How does a small protein grip a helical surface where greasy side chains sit right beside charged ones? It has to cover the nonpolar patches while leaving nearby charges with either a partner or access to water. That is the problem posed by this site on a bacterial STAS/SEC14 domain-containing protein.

The target sequence: MGKVAEPVAAYVRAPSFDELLKYVSQLNLPELDQFVFRVIALRARRRAPNLSKTETELLMRINQGPPPDIQQRFRKLNSKRKAEKITPDEHQELLALIDRIEQFDVERVKYLAELANLRGTSLKALMKELDIRPPAMA

The starting design, a 70-residue helical minibinder: MSFSEYMKENALKGFLELKELIKDSDDKEDALEYYMELQLGEFAEDDSEEVYKEYKKEGKELVDFILKLL

Folding the sequences together gives this model.
Amino acid sequence: MGKVAEPVAAYVRAPSFDELLKYVSQLNLPELDQFVFRVIALRARRRAPNLSKTETELLMRINQGPPPDIQQRFRKLNSKRKAEKITPDEHQELLALIDRIEQFDVERVKYLAELANLRGTSLKALMKELDIRPPAMA
Amino acid sequence: MSFSEYMKENALKGFLELKELIKDSDDKEDALEYYMELQLGEFAEDDSEEVYKEYKKEGKELVDFILKLL
Repeated sequence: MGKVAEPVAAYVRAPSFDELLKYVSQLNLPELDQFVFRVIALRARRRAPNLSKTETELLMRINQGPPPDIQQRFRKLNSKRKAEKITPDEHQELLALIDRIEQFDVERVKYLAELANLRGTSLKALMKELDIRPPAMA
Repeated sequence: MSFSEYMKENALKGFLELKELIKDSDDKEDALEYYMELQLGEFAEDDSEEVYKEYKKEGKELVDFILKLL
């Protein structure tokens, strides 16, 4: 049980940065990734205060990606496939995961193109502005 | 059917769907190339250099083929 006894009186003070970091540090990795995305989106809205709700929604969808459990399961099964230890049932599951990941990739590229069109800019210029890089093979 | 052949067939399906969604875009080539790069990063991760190069070659050929259809 935490020692948090929140005052209820007319106390409207925002938490300090250190207090915020304390709560953020308790997030698991998927939750932390979502938090970082929302902070980036907030910063972008402040830099361009004329952003419409449609542009904000596109930015959120562009950065959402596949659900983490789908990604984790895909990586596990793909590793088993490479090691030649995948069962026929697992192979069918891998094929379904591939199809789902493909759908997320199509949507991401679609939303990037829609945002570029809405802003009247090229796709390359938009990706540079958002610091979006292709996944690199290191 | 090899995994490389399966990936080629699935990538073609995604390229065709994306092509229709962006057919009026001035950035069609860049969009298709970025989709190909996403596929490489996800499905060829930790594969041998030979598998990666074959998938990249196939992906680039699909991009060029689809652009000619527009």

Every structure and outcome here comes from computational prediction rather than measurement. Each trial makes substitutions in the baseline, the best design so far, and is judged against it.

## Trial 1: A11I+Y35F+E42L

Q: With A11I+Y35F+E42L, is the binder predicted to be stronger or weaker?

A: Stronger. In helix 1, I11 rests against target E102, which alanine only grazes. In helix 2, F35 stays against target D105 and V106 but leaves V109. L42 removes a negative charge near target D105 and reaches F74 as well as I101. Better nonpolar coverage may explain the gain, though no single substitution can claim it. All three enter the baseline.

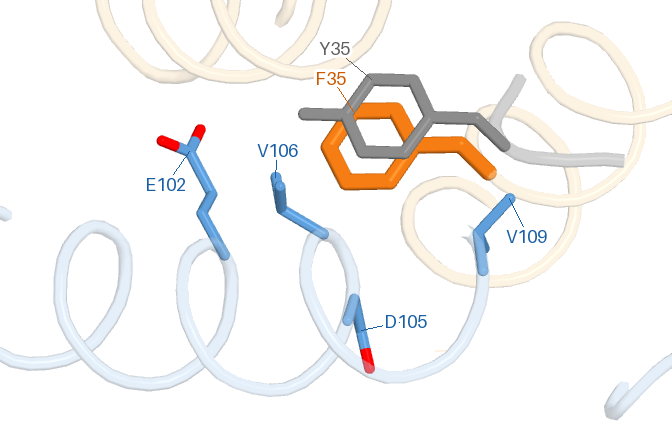
Y35F beside target E102, D105, V106 and V109, with the old side chain gray, the new one orange and target residues blue. Dashes in these pictures mark polar contacts in a single prediction; the description keeps to bonds found in a majority of the models.

## Trial 2: L21V+G41I+L42R

Q: Does L21V+G41I+L42R reduce the binder's predicted hold?

A: Yes, it does. V21 in helix 1 still meets target K110. In helix 2, I41 settles against target P135 and A136, while R42 keeps leucine's partners and adds a salt bridge to target D105. Binder L18 loses target K110, but overall the contacts do not explain the decline.

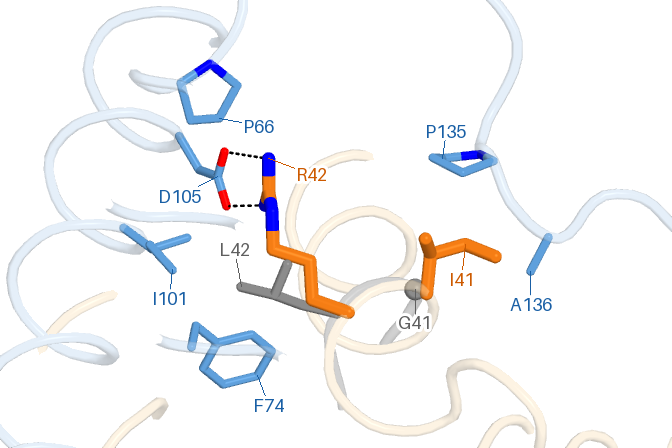
L42R and G41I near target F74, I101, D105, P135 and A136.

## Trial 3: L18W+L21W

Q: Would L18W+L21W be expected to compromise binding?

A: Yes, severely. In the baseline, these helix 1 leucines together cover target V106, V109 and K110. With two tryptophans, the binder cannot be placed reliably on the target. The rings may be too bulky, but there are no trustworthy new contacts to inspect.

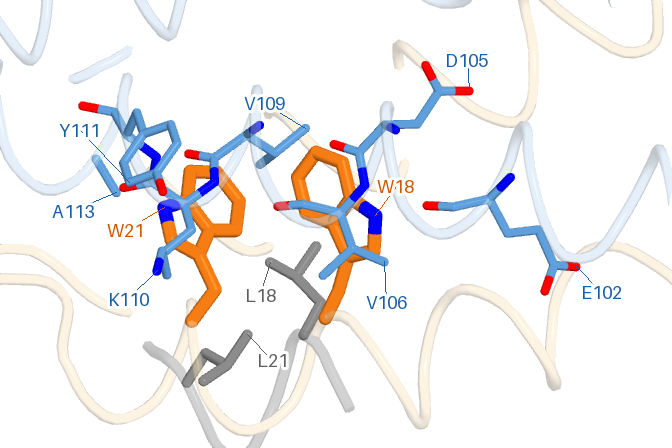
L18W and L21W laid onto the baseline's pose, near target V106, V109, K110 and A113.

## Trial 4: I22L+F43E+E45H

Q: Is the predicted effect of I22L+F43E+E45H on affinity positive, negative or null?

A: Strongly negative. In the baseline, I22 in helix 1 only brushes the target. F43 in helix 2 and E45 in the following loop form backbone hydrogen bonds with target K82, and E45 pairs with target R75. The variant finds no dependable binding position. Mostly neutral histidine probably cannot maintain that salt bridge, though the other substitutions may also contribute.

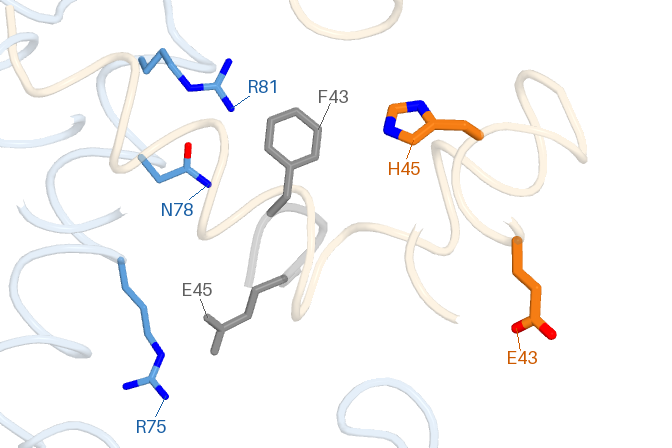
E45H and F43E laid onto the baseline's pose, near target R75, N78 and R81.

## Trial 5: I11K+Q39N

Q: Does I11K+Q39N make a stronger or weaker binder in the model?

A: Weaker. Binder position 11 trades its packing against target E102 for contact with I98, including a hydrogen bond to that residue's backbone. In helix 2, Q39 hydrogen-bonds to target D105, whereas N39, one carbon shorter, hardly reaches it. Either loss could matter.

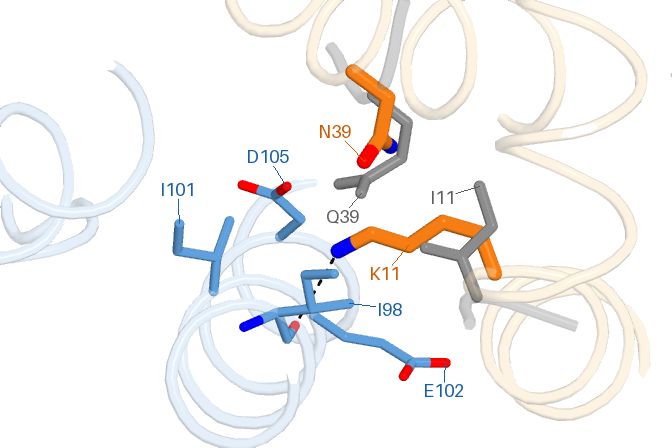
I11K and Q39N with target I98, I101, E102 and D105.

## Trial 6: D47E

Q: Does D47E loosen the computed hold on the target?

A: No, the hold is about the same. Either acid in this binder loop forms a salt bridge with target K82, suggesting that the pairing tolerates extra length. The baseline keeps D47.

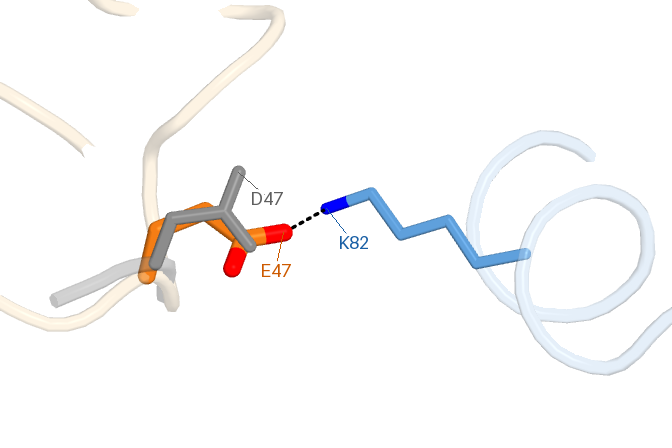
D47E beside target K82.

## Trial 7: I22F

Q: Is I22F likely to compromise the predicted grip?

A: No, the modelled grip tightens greatly. Isoleucine at this helix 1 position only skims target K110 and A113, while phenylalanine lies against V109 and A113. The larger ring probably fills nonpolar space that isoleucine leaves open. The gain comes despite lost contacts between binder L18 and target K110, and between binder E45 and target K82. F22 joins the baseline.

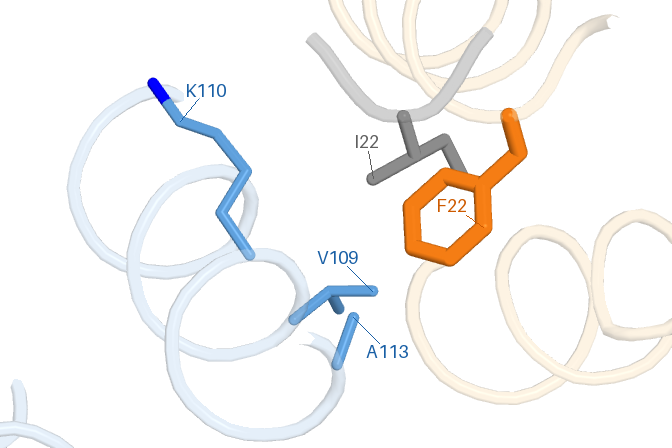
I22F with target V109, K110 and A113.

## Trial 8: L21Y+A31G

Q: Is the computed effect of L21Y+A31G on affinity positive, negative or null?

A: Positive. Y21 leans on target K110 as leucine does, and G31 in helix 2, like alanine, scarcely meets target V109 and L123. Nearby, binder E17 gains a salt bridge to target K110 and binder L18 regains contact with it, while binder K13 loses salt bridges to target D99 and E102. A snugger fit around K110 may be the benefit. Both substitutions carry forward.

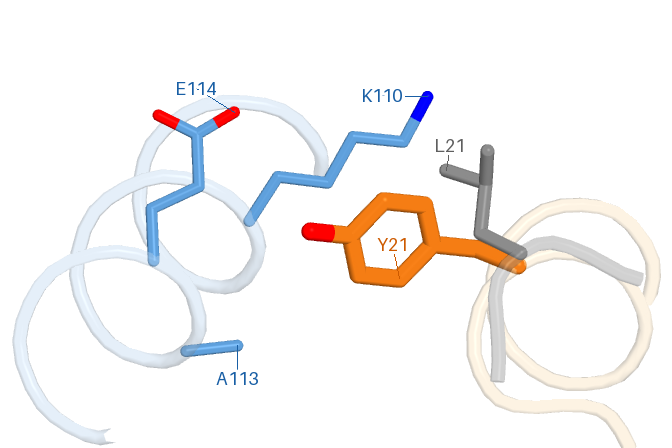
L21Y near target K110, A113 and E114.

## Trial 9: Y6M+Y34I

Q: Would you predict a stronger or weaker binder from Y6M+Y34I?

A: Weaker. In helix 1, position 6 exchanges target I98 for R81. In helix 2, Y34 spans target L112, M127 and I132, whereas I34 meets L123 and M127. A broad ring may suit this hydrophobic patch better, but the two effects cannot be separated.

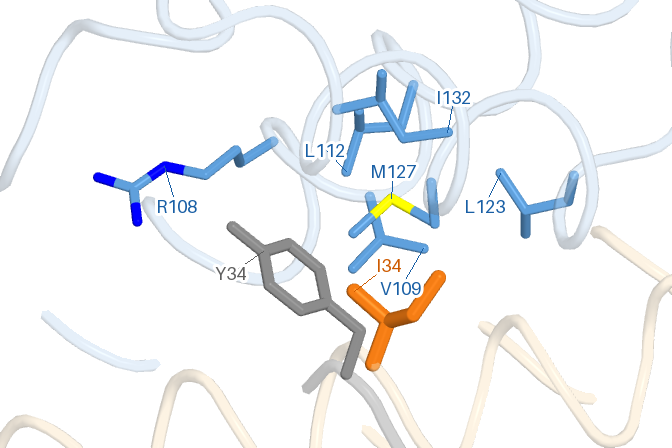
Y34I among target L112, L123, M127 and I132.

## Trial 10: G14A+D27Y+K56I

Q: Does G14A+D27Y+K56I reduce how well the modelled binder holds on?

A: Yes, by a lot. G14 in helix 1 makes a backbone hydrogen bond with target E102, while A14 presses against that residue. Y27 in helix 2 keeps contact with target S122 and L123, adds A113, A116 and N117, and swaps a hydrogen bond to the L123 backbone for others nearby. Position 56 in helix 3 has no lasting contact either way. Binder E17 and L18 lose target V106 and V109 respectively, so added bulk may disturb the seating of helix 1.

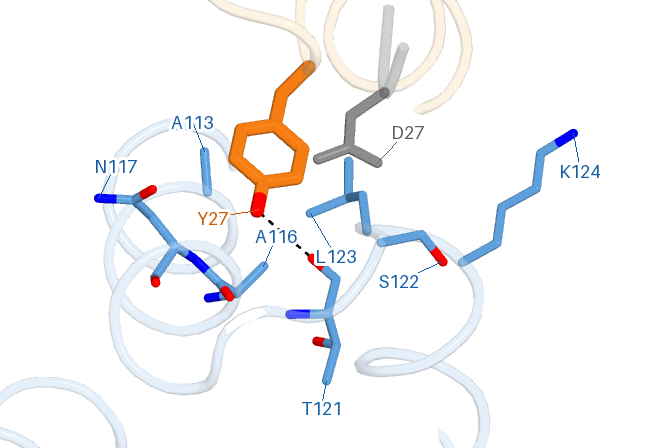
D27Y near target A113, A116, N117, T121, S122 and L123.

## Trial 11: K53Q

Q: Would K53Q be expected to weaken the hold?

A: No, it probably stays the same. Neither side chain at this helix 3 position steadily engages the target. Binder K13 recovers its salt bridge to target D99 without evident benefit, and the baseline keeps K53.

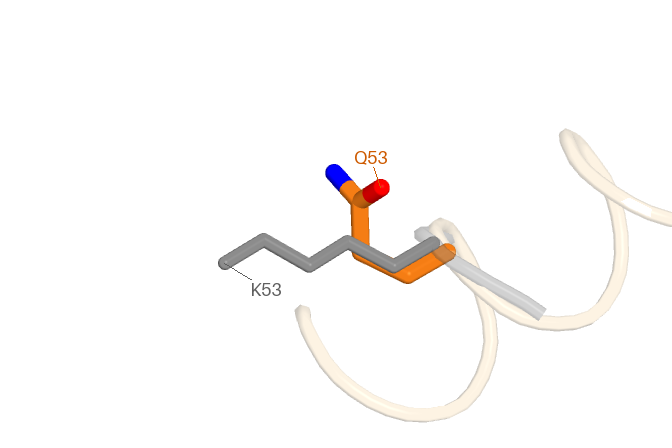
K53Q, with no target residue close enough to draw.

## Trial 12: E37D+L42D+D47E

Q: Does E37D+L42D+D47E have a positive, negative or null effect on predicted affinity?

A: Roughly null. D37 in helix 2 retains target P134, and E47 retains target K82. D42 loses target I101 and puts negative charge back near D105, but it keeps F74, hydrogen-bonds to Q71 and forms a salt bridge with R75. These new partners may offset the costs, so binder position 42 need not be strictly nonpolar. The baseline stands.

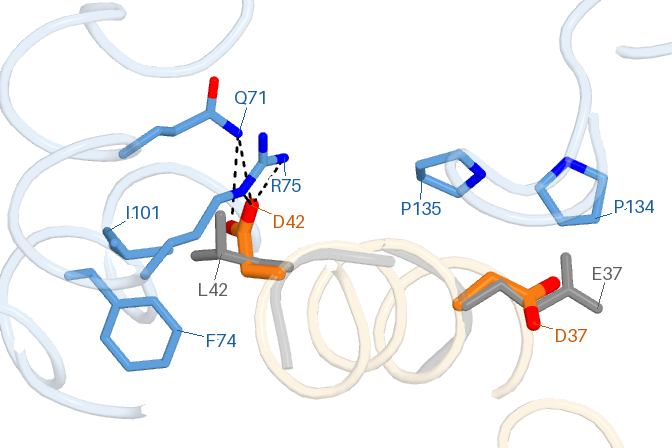
L42D and E37D with target Q71, F74, R75, I101 and P134.

## Trial 13: K56R

Q: With K56R, is the computed binding stronger or weaker?

A: Neither; it is comparable. Lysine here has no consistent partner, and arginine merely grazes target P134, probably too lightly to matter. K56 stays.

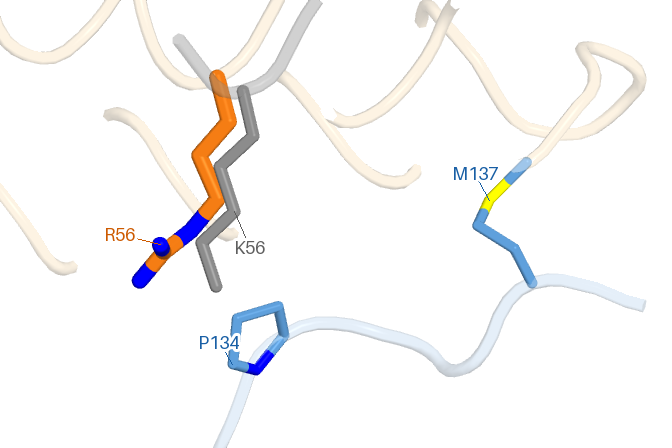
K56R near target P134 and M137.

## Trial 14: D27E+E37Q+F43L

Q: Does D27E+E37Q+F43L lessen the predicted hold?

A: Yes, the hold is reduced. Binder E27 and Q37 preserve the old contacts with target S122, L123 and P134, but L43 lacks F43's backbone hydrogen bond with target K82. The binder shifts: its F3 gains contacts, while its I11 leaves target E102 and its E45 loses the salt bridge to target R75. The F43 ring may help position the adjoining loop, although this trial does not isolate it.

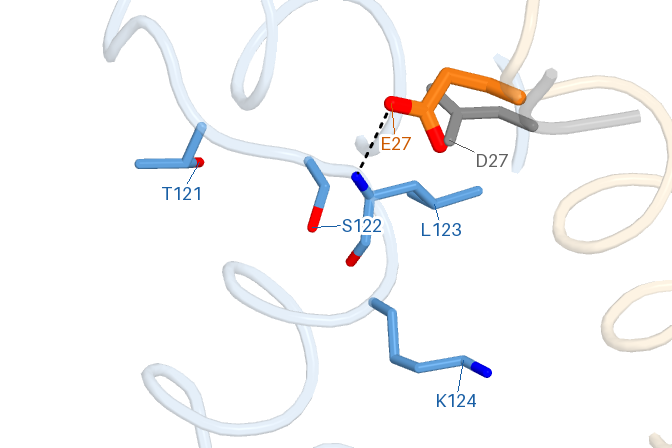
D27E beside target T121, S122, L123 and K124.

## Trial 15: Y6F+F43Y

Q: Would Y6F+F43Y likely compromise binding in the model?

A: Yes, it likely would. One ring loses a hydroxyl and the other gains one. F6 still rests on target I98, but Y43 makes only glancing contacts and lacks the backbone bond with target K82. Binder N10 also loses its hydrogen bond to target R81. Either substitution could be responsible.

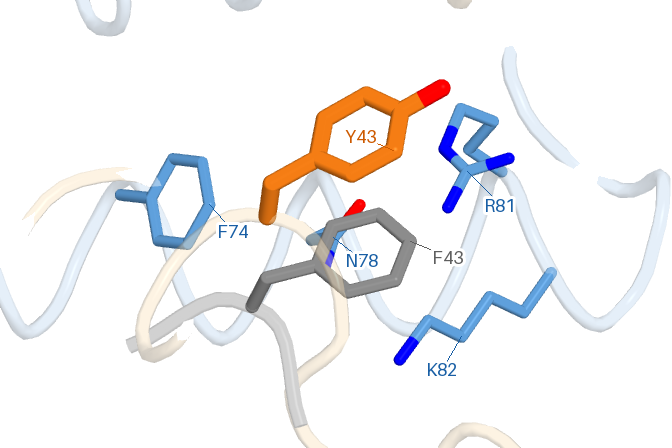
F43Y near target F74, N78, R81 and K82.

## Trial 16: Y6K

Q: Is the expected effect of Y6K on affinity positive, negative or null?

A: Negative. K6 keeps target I98, adds L95 and forms a salt bridge with D99. However, binder N10 loses target R81 and I98, and binder I11 loses target E102. Tyrosine may help seat these neighbours. The N10 bond to R81 disappears in every variant that replaces Y6, but also in trial 12 without a net cost, so it is probably only part of the explanation.

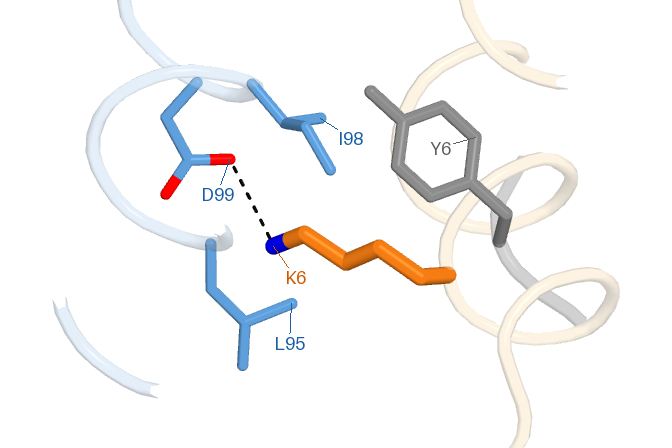
Y6K with target L95, I98 and D99, the old binder laid onto the new pose.

## What this target wants

The best design is the baseline from trial 8. It carries A11I+L21Y+I22F+A31G+Y35F+E42L and is predicted to bind far better than the start, with a confidently modelled interface.

Its sequence: MSFSEYMKENILKGFLELKEYFKDSDDKEDGLEYFMELQLGLFAEDDSEEVYKEYKKEGKELVDFILKLL

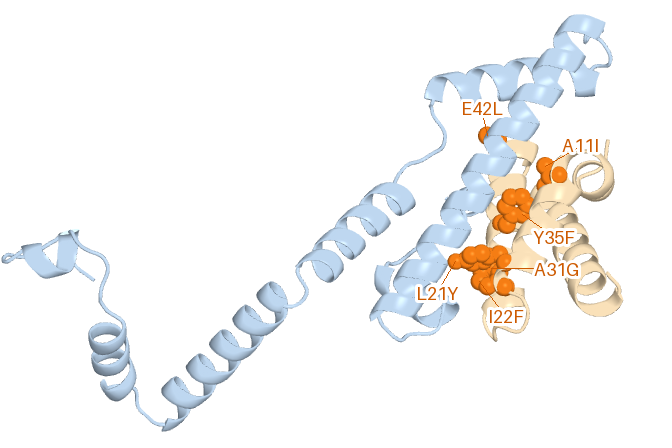
The final complex, with the target pale blue, the binder pale orange and side chains that differ from the start as orange spheres.

The predictions most clearly favor phenylalanine at binder position 22, against target V109 and A113. Around it, they favor a design in which L18 and Y21 cover the target's V106 to K110 stretch and Y34 spans target L112, M127 and I132. Nonpolar I11, F35 and L42 extend the binder's packing, though they are supported only as a group, and aspartate at 42 appears tolerable when it finds polar partners.

The favored polar contacts link binder Q39 to target D105 and binder D27 to the target's L123 backbone, while acids at binder positions 17, 45 and 47 pair with target K110, R75 and K82 respectively. The predictions also favor keeping the binder's Y6 and, less certainly, G14 and F43.

They argue against paired tryptophans at binder positions 18 and 21, and show little to gain from the helix 3 substitutions tested alone. An extra salt bridge or a larger side chain is best avoided when it unseats the contacts around it.